Scientist: The target is UPF0102 protein FM114_07000 from Actinomycetes: MDTRTPTRSHDQRVGRLGEDLADAHLRGLGWQIIERNWRCREGELDIIARDPDPASRGTLVFVEVKYRSGLGFGDPLEAVTRAKVAKLRQLGLTWLRQQRDRGRPPLTEDIRIDAIGVLRRAGQPHEVTHVRGITR

The starting nanobody, numbered sequentially, is: EVQLAESGGGLVEPGGSLRLSCAASGRTSSIVGMGWGRQAPGKQRELVATINNRGRIYYVDSVKGRFTISRDNAKNTVYLQMNSLKPEDTAVYYCNAVSRRSRDTYTESWGQGTQVTVSS

Backbone model:
């Protein structure tokens, strides 16, 4: 946890750093970033991206990002429960409906929920762990 | 585990060129993409360029048209050709690899960095 940041709240700065690192990771995989920080009445989605699997028209992926500093004995991805995954899937379907209503239907309706954990380590580069398909 | 070794940094004048190399060793068959990031003094590390297993390339806008990433699969080596260098390109450049840790999990490795300084 970094306590010597500028005037913005610590939680807001930490959340954005984690998302920026996850964004860079996904671009390194060759994914297309469609949207970040989408919100609706029911909740929010951190990153919406397209995994361009060449065997298909790609997969639409809703990516949950978790950031932690200092590992202790906790994995940042331990907080991603089955209930959270179910909610993320519902939010993803809401996002899809909005895209269709705006005349921008995606190329595919195959969807997946992924999680990215970002661990800040003192004096070392961050550690990024990306788990595909966290539905099981 | 994947280890990364960068080389090719140095001091150049504005408008000059440098070619960075990064050799991967260890569990290289797990690598699904490689690339470069950079960190200028007092700034956060930023992505510069990436290339994945299937040749899909990404560049940050500030280097498009000036930098070219390429890969030698037989040597597990990625290169960054940097042309038309500007003082704003001064940074430590870090090699990066994204690796499959298991069927459904990716992780990252970073090198120790090589200094690039662009000054008159």
């Amino acid at each position: 946890m970094d306590t010597r940041t500028p005037t913005r709240s610590h939680d807001q700065r930490v959340g954005r750093l984690g998302e920026d690192l996850a964004d860079a990771h996904l671009r390194g995989l060759g994914w297309q970033i469609i949207e970040r920080n989408w919100r609706c009445r029911e909740g929010e989605l951190d990153i919406i991206a397209r995994d361009p699997d060449p065997a298909s028209r790609g997969t639409l992926v809703f990516v949950e990002v978790k950031y932690r500093s200092g590992l202790g004995f906790g994995d940042p991805l331990e907080a991603v429960t089955r209930a959270k995954v179910a909610k993320l899937r519902q939010l993803g379907l809401t996002w899809l409906r909005q895209q269709r209503d705006r005349g921008r239907p995606p190329l595919t309706e195959d969807i997946r929920i992924d999680a990215i954990g970002v661990l800040r380590r003192a004096g070392q580069p961050h550690e990024v762990t990306h788990v595909r398909g966290i539905t099981r | 585990e994947v280890q990364l070794a960068e080389s090719g940094g140095g001091l150049v004048e504005p408008g000059g060129s440098l070619r960075l190399s990064c050799a991967a060793s260890g569990r290289t068959s797990s690598i699904v993409g490689m690339g470069w990031g950079r960190q200028a003094p007092g700034k956060q590390r930023e992505l510069v360029a990436t290339i994945n297993n299937r040749g899909r390339i990404y560049y940050v806008d500030s280097v498009k048209g000036r930098f070219t990433i390429s890969r030698d699969n037989a040597k597990n080596t990625v290169y960054l050709q940097m042309n038309s260098l500007k003082p704003e390109d001064t940074a430590v450049y870090y090699c990066n690899a994204v690796s499959r840790r298991s069927r459904d999990t990716y992780t990252e490795s970073w090198g120790q960095g090589t200094q690039v300084t662009v000054s008159s």

Colleague: All structures and binding effects here are computed, not measured.

Scientist: I'm worried that changing the binder's arginine 54 to tryptophan and aspartate 104 to alanine might wreck binding. Should I be? Arg54 touches the target's Pro54, and Asp104 pairs backbones with its Arg132.

Colleague: Yes, predicted binding is far worse. No reliable placement emerges, and neither edit can be blamed individually.

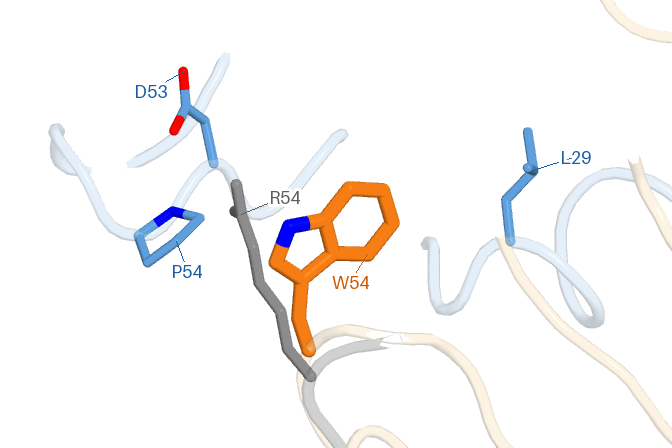
Arginine 54 to tryptophan, overlaid on the earlier pose near target Leu29, Asp53 and Pro54, with the old side chain gray, the new orange and target residues blue. Dashes in these pictures mark polar contacts in a single prediction; a bond that most other predictions lack is treated as absent in the text.

Scientist: In CDR2, Asn52 hydrogen-bonds to the target's Leu29 backbone. Would asparagine 52 to glutamine loosen the grip?

Colleague: Yes, the modelled grip loosens greatly, and the pose becomes uncertain. The longer side chain may overshoot that bond.

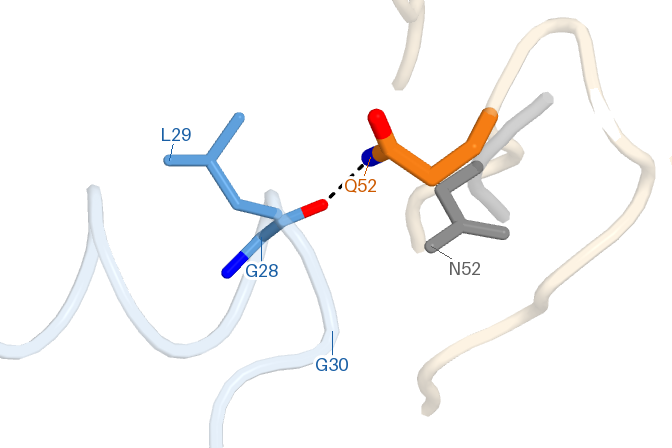
Asparagine 52 to glutamine, beside target Gly28, Leu29 and Gly30.

Scientist: In CDR3, Glu108 hydrogen-bonds to the target's His25 and touches its Val128. Would glutamate 108 to histidine bind less well than the parent sequence?

Colleague: No, it's predicted to bind better, so it carries forward. His108 keeps those contacts and adds a backbone bond to the target's His126. The pose shifts, moving Asp104's backbone bond from target Arg132 to His130. Closer pairing with that strand may explain the gain.

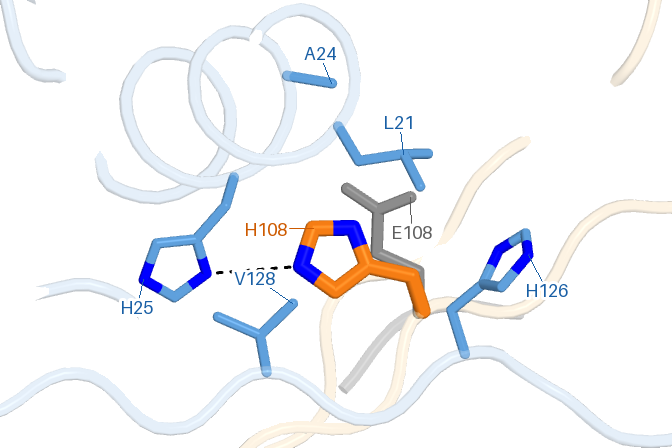
Glutamate 108 to histidine, with the old binder overlaid on the new pose, near target Leu21, His25, His126 and Val128.

Scientist: Does serine 30 to glycine with tyrosine 106 to phenylalanine enhance affinity? Ser30 has no lasting contact, while Tyr106 lies against the target's His25 and His130 and pairs backbones with its Val128.

Colleague: Yes, predicted affinity rises, and both edits stay. Neither position's contacts change, so they don't explain the gain or show which edit matters.

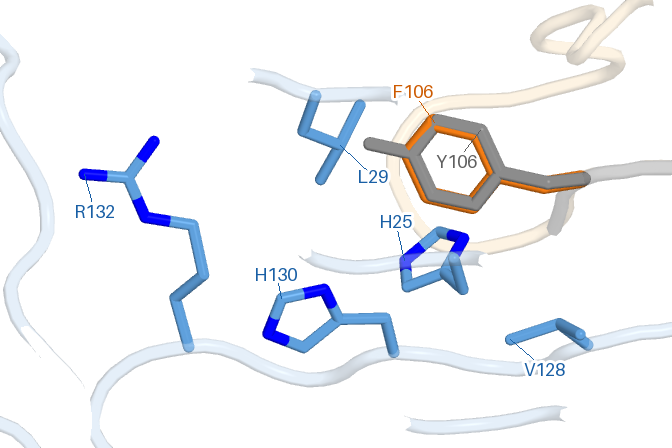
Tyrosine 106 to phenylalanine, near target His25, Leu29, Val128 and His130.

Scientist: Does histidine 108 to leucine push affinity up or down? That's the histidine contacting target His25, His126 and Val128.

Colleague: Up, in the predictions, making this the parent sequence. Leu108 gives up the His25 hydrogen bond but keeps the backbone bond to His126 and meets the target's Leu21. Nonpolar packing probably suits this spot better than a polar bond.

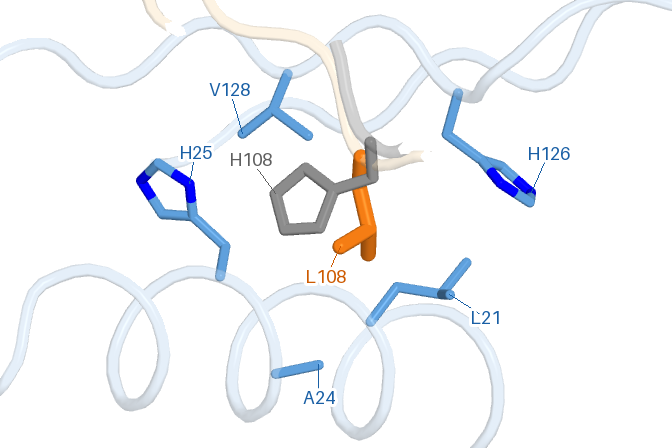
Histidine 108 to leucine, near target Leu21, His25, His126 and Val128.

Scientist: Should I worry about phenylalanine 106 to methionine? The ring rests against the target's His25 and His130.

Colleague: Yes, computed binding worsens sharply. Met106 keeps the backbone bond and touches target His25 and Val128, but loses His130. A flat ring seems better at spanning those histidines than a flexible chain.

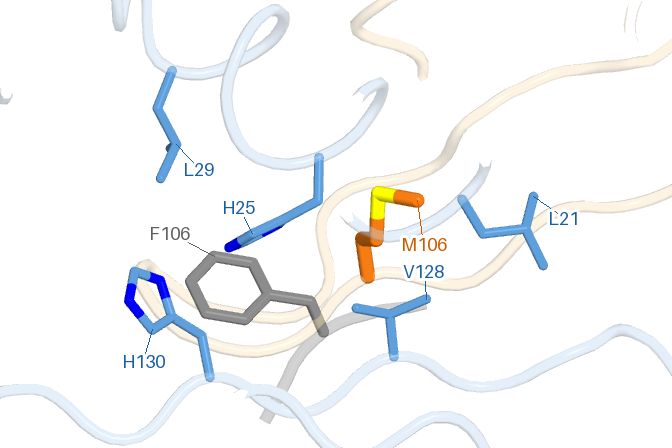
Phenylalanine 106 to methionine, near target His25, Val128 and His130.

Scientist: Would asparagine 52 to leucine with phenylalanine 106 to tyrosine lose grip? Asn52 bonds to the target's Leu29 backbone and touches its Gly30, while Phe106 meets its histidines.

Colleague: Yes, the predicted grip is much weaker, with no dependable pose. Earlier designs accommodated Tyr106, so I suspect leucine, whose side chain cannot hydrogen-bond, but this mutant doesn't isolate it.

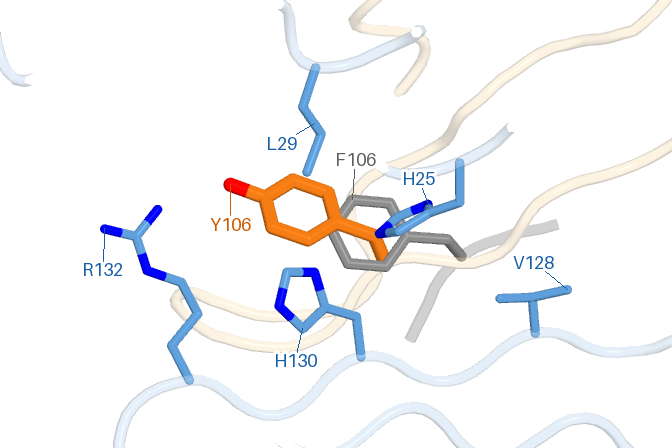
Phenylalanine 106 to tyrosine, near target His25, Val128 and His130.

Scientist: Tyr58 in CDR2 leans on the target's Arg27. Would tyrosine 58 to aspartate, again with phenylalanine 106 to tyrosine, bind less well?

Colleague: Yes, far less well in the model, although Asp58 forms a salt bridge with Arg27 and Tyr106 keeps phenylalanine's contacts. An exposed charge pair may not replace a ring against arginine, though either edit could contribute.

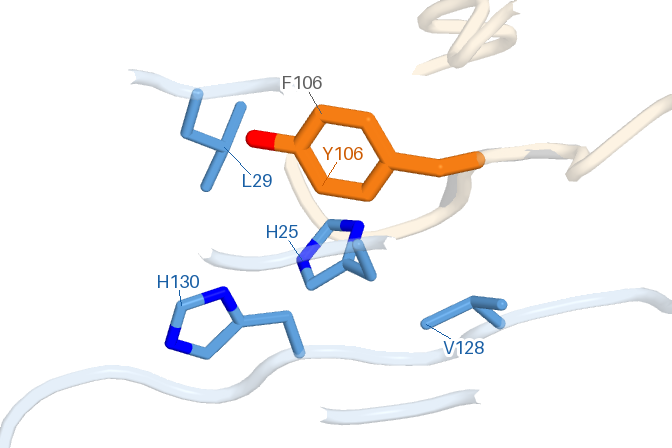
Phenylalanine 106 to tyrosine, beside target His25, Leu29, Val128 and His130.

Scientist: Arg56 touches the target's Gly30 and Pro52. Does arginine 56 to tyrosine enhance affinity?

Colleague: No, predicted affinity is comparable, and the parent sequence stands. Tyr56 keeps only Pro52, suggesting that neither the positive charge nor the Gly30 contact is essential here.

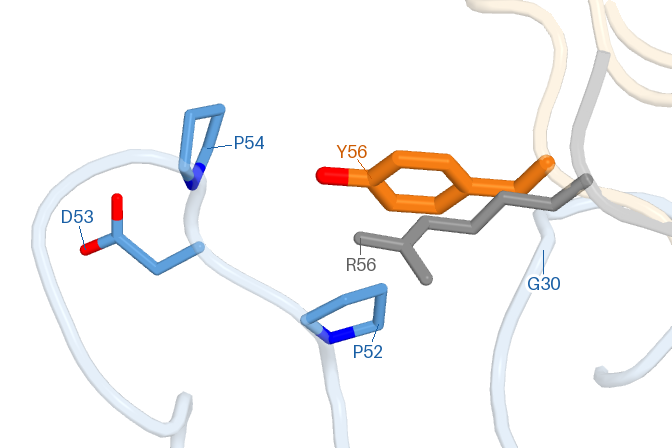
Arginine 56 to tyrosine, near target Gly30 and Pro52.

Scientist: Which way does affinity go with valine 32 to proline and valine 98 to isoleucine? Val32 contacts the target's Leu29, and Val98 its His25.

Colleague: Steeply down, by prediction. Both contacts survive, and Ile98 also reaches target Gly28 and Leu29, so the contacts don't explain it. Proline might strain CDR1, or isoleucine might crowd the helix.

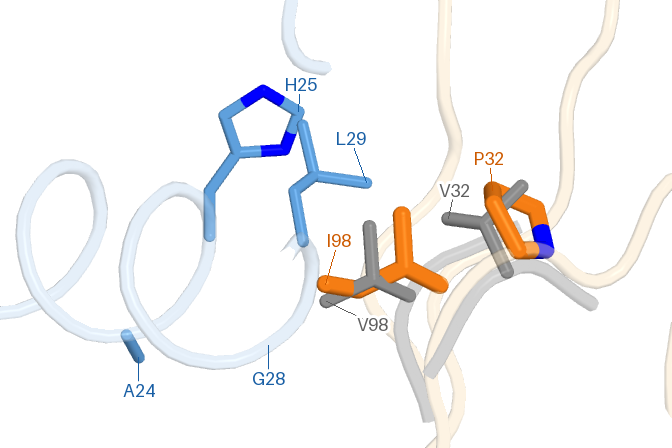
Valine 98 to isoleucine and valine 32 to proline, near target His25, Gly28 and Leu29.

Scientist: Ser109 sits against the target's Pro125. Might serine 109 to arginine wreck binding?

Colleague: Yes, it's expected to be much worse. Arg109 trades Pro125 for target Glu127, and the binder's Arg100 ends up near the target's like-charged Arg132. Lost close packing and added repulsion could both matter.

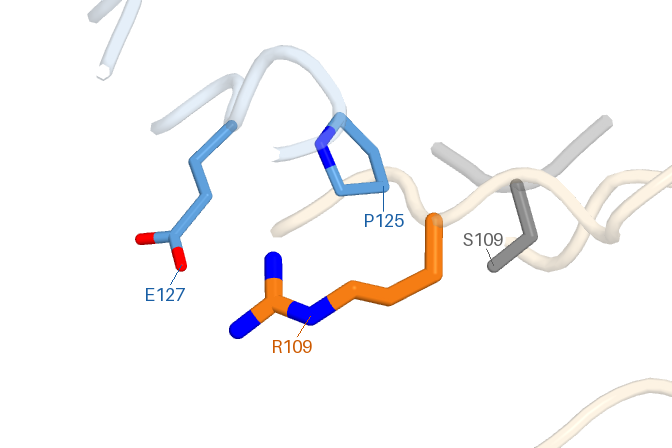
Serine 109 to arginine, near target Pro125 and Glu127.

Scientist: Would phenylalanine 106 to histidine with leucine 108 to glutamate loosen the grip? Those residues cover target His25, His130 and Leu21.

Colleague: Yes, the computed grip loosens greatly, leaving no trustworthy pose. Both edits make nonpolar contacts polar, a plausible cause, though their shares are unknown.

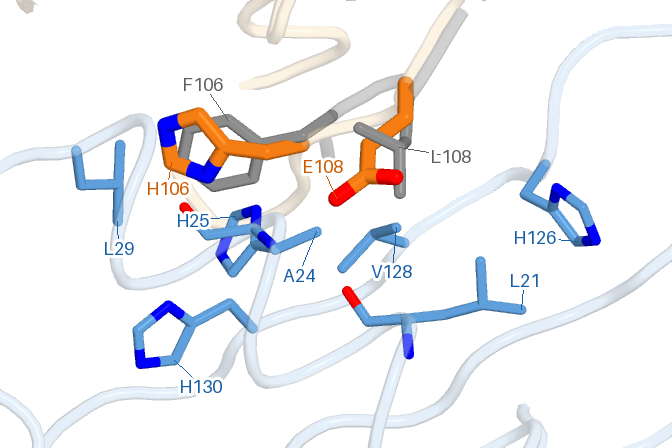
Phenylalanine 106 to histidine and leucine 108 to glutamate, overlaid on the earlier pose near target Leu21, His25 and His130.

Scientist: Would glycine 33 to tyrosine with arginine 56 to methionine bind less well? Gly33 grazes the target's Gly28, and Arg56 meets its Gly30 and Pro52.

Colleague: Yes, far less well by prediction, with no settled placement. Position 56 has tolerated a substitution, so I suspect the bulk at 33.

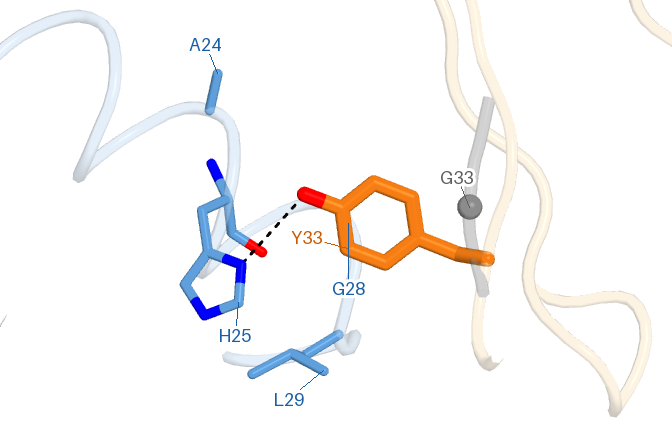
Glycine 33 to tyrosine, near target Ala24, His25, Gly28 and Leu29.

Scientist: Does asparagine 96 to arginine with threonine 107 to asparagine enhance affinity? Asn96 just brushes the target's Ala24, and Thr107 its Pro125 and His126.

Colleague: No, modelled affinity is greatly diminished and the pose is unreliable. Such faint contacts explain little, though arginine may be too large there.

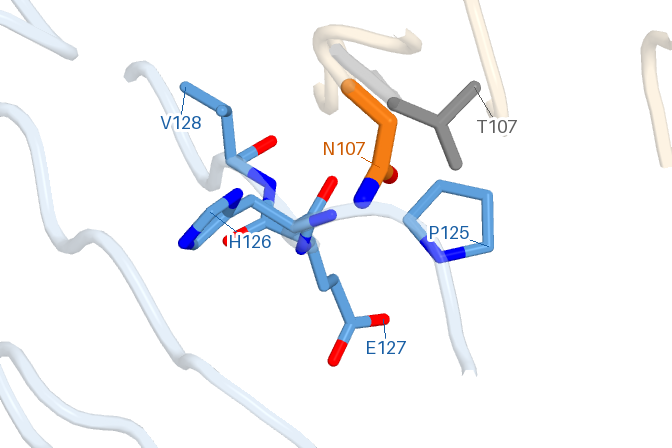
Threonine 107 to asparagine, overlaid on the earlier pose near target Pro125 and His126.

Scientist: And glycine 33 to tyrosine alone, beside the target's Gly28: up or down?

Colleague: Far down in the predictions, again without a credible pose. This edit is damaging by itself, probably because the target's helix lies too close to admit a ring.

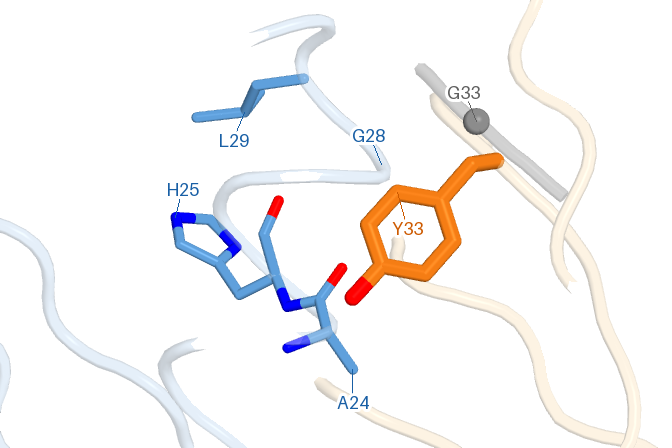
Glycine 33 to tyrosine, beside target Gly28 and Leu29.

Scientist: Should valine 98 to methionine with aspartate 104 to serine worry me? Val98 touches the target's His25, and Asp104 pairs backbones with its His130.

Colleague: Yes, predicted binding falls drastically, and no clear placement remains. Methionine may crowd the helix, or serine may alter CDR3's shape; the two can't be separated.

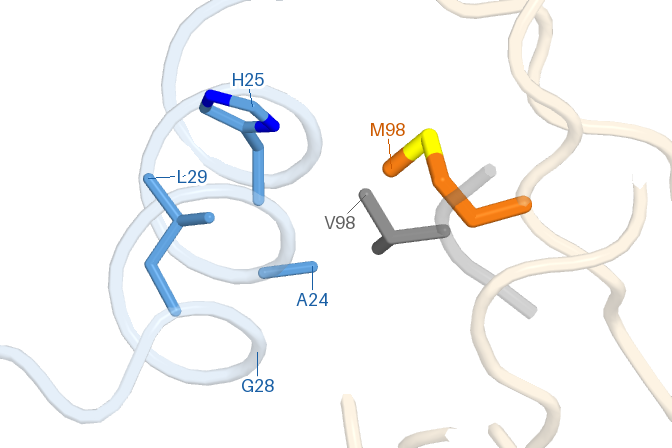
Valine 98 to methionine, near target Ala24, His25, Gly28 and Leu29.

Scientist: Which design is best overall?

Colleague: The one carrying Gly30, Phe106 and Leu108, predicted to bind far better than the start, with a confident interface: EVQLAESGGGLVEPGGSLRLSCAASGRTSGIVGMGWGRQAPGKQRELVATINNRGRIYYVDSVKGRFTISRDNAKNTVYLQMNSLKPEDTAVYYCNAVSRRSRDTFTLSWGQGTQVTVSS

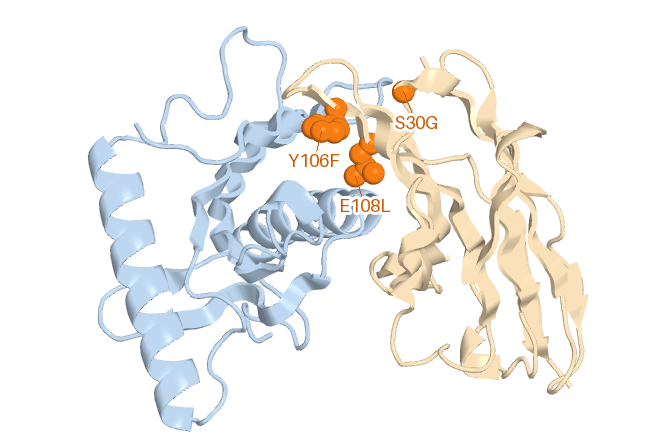
The final complex, with the target pale blue, the binder pale orange and side chains differing from the start as orange spheres.

Scientist: So what does this target want from a binder?

Colleague: The predictions favor a CDR3 that pairs its backbone at 104, 106 and 108 with the target's His130, Val128 and His126. They prefer an aromatic ring at 106 against target His25 and His130, leucine at 108 against its Leu21, and small serine at 109 beside its Pro125.

Along the target's helix, they favor glycine at binder position 33 and asparagine at 52, bonding to the Leu29 backbone. The binder's Leu47, Thr50 and Tyr58 surround target Arg27, while position 56 accepts arginine or tyrosine.

Avoid bulk at 33, glutamine at 52, methionine at 106, glutamate at 108 and arginine at 109. Keeping Val32, Tyr58, Val98 and Asp104 also looks prudent, though they were only changed alongside other edits.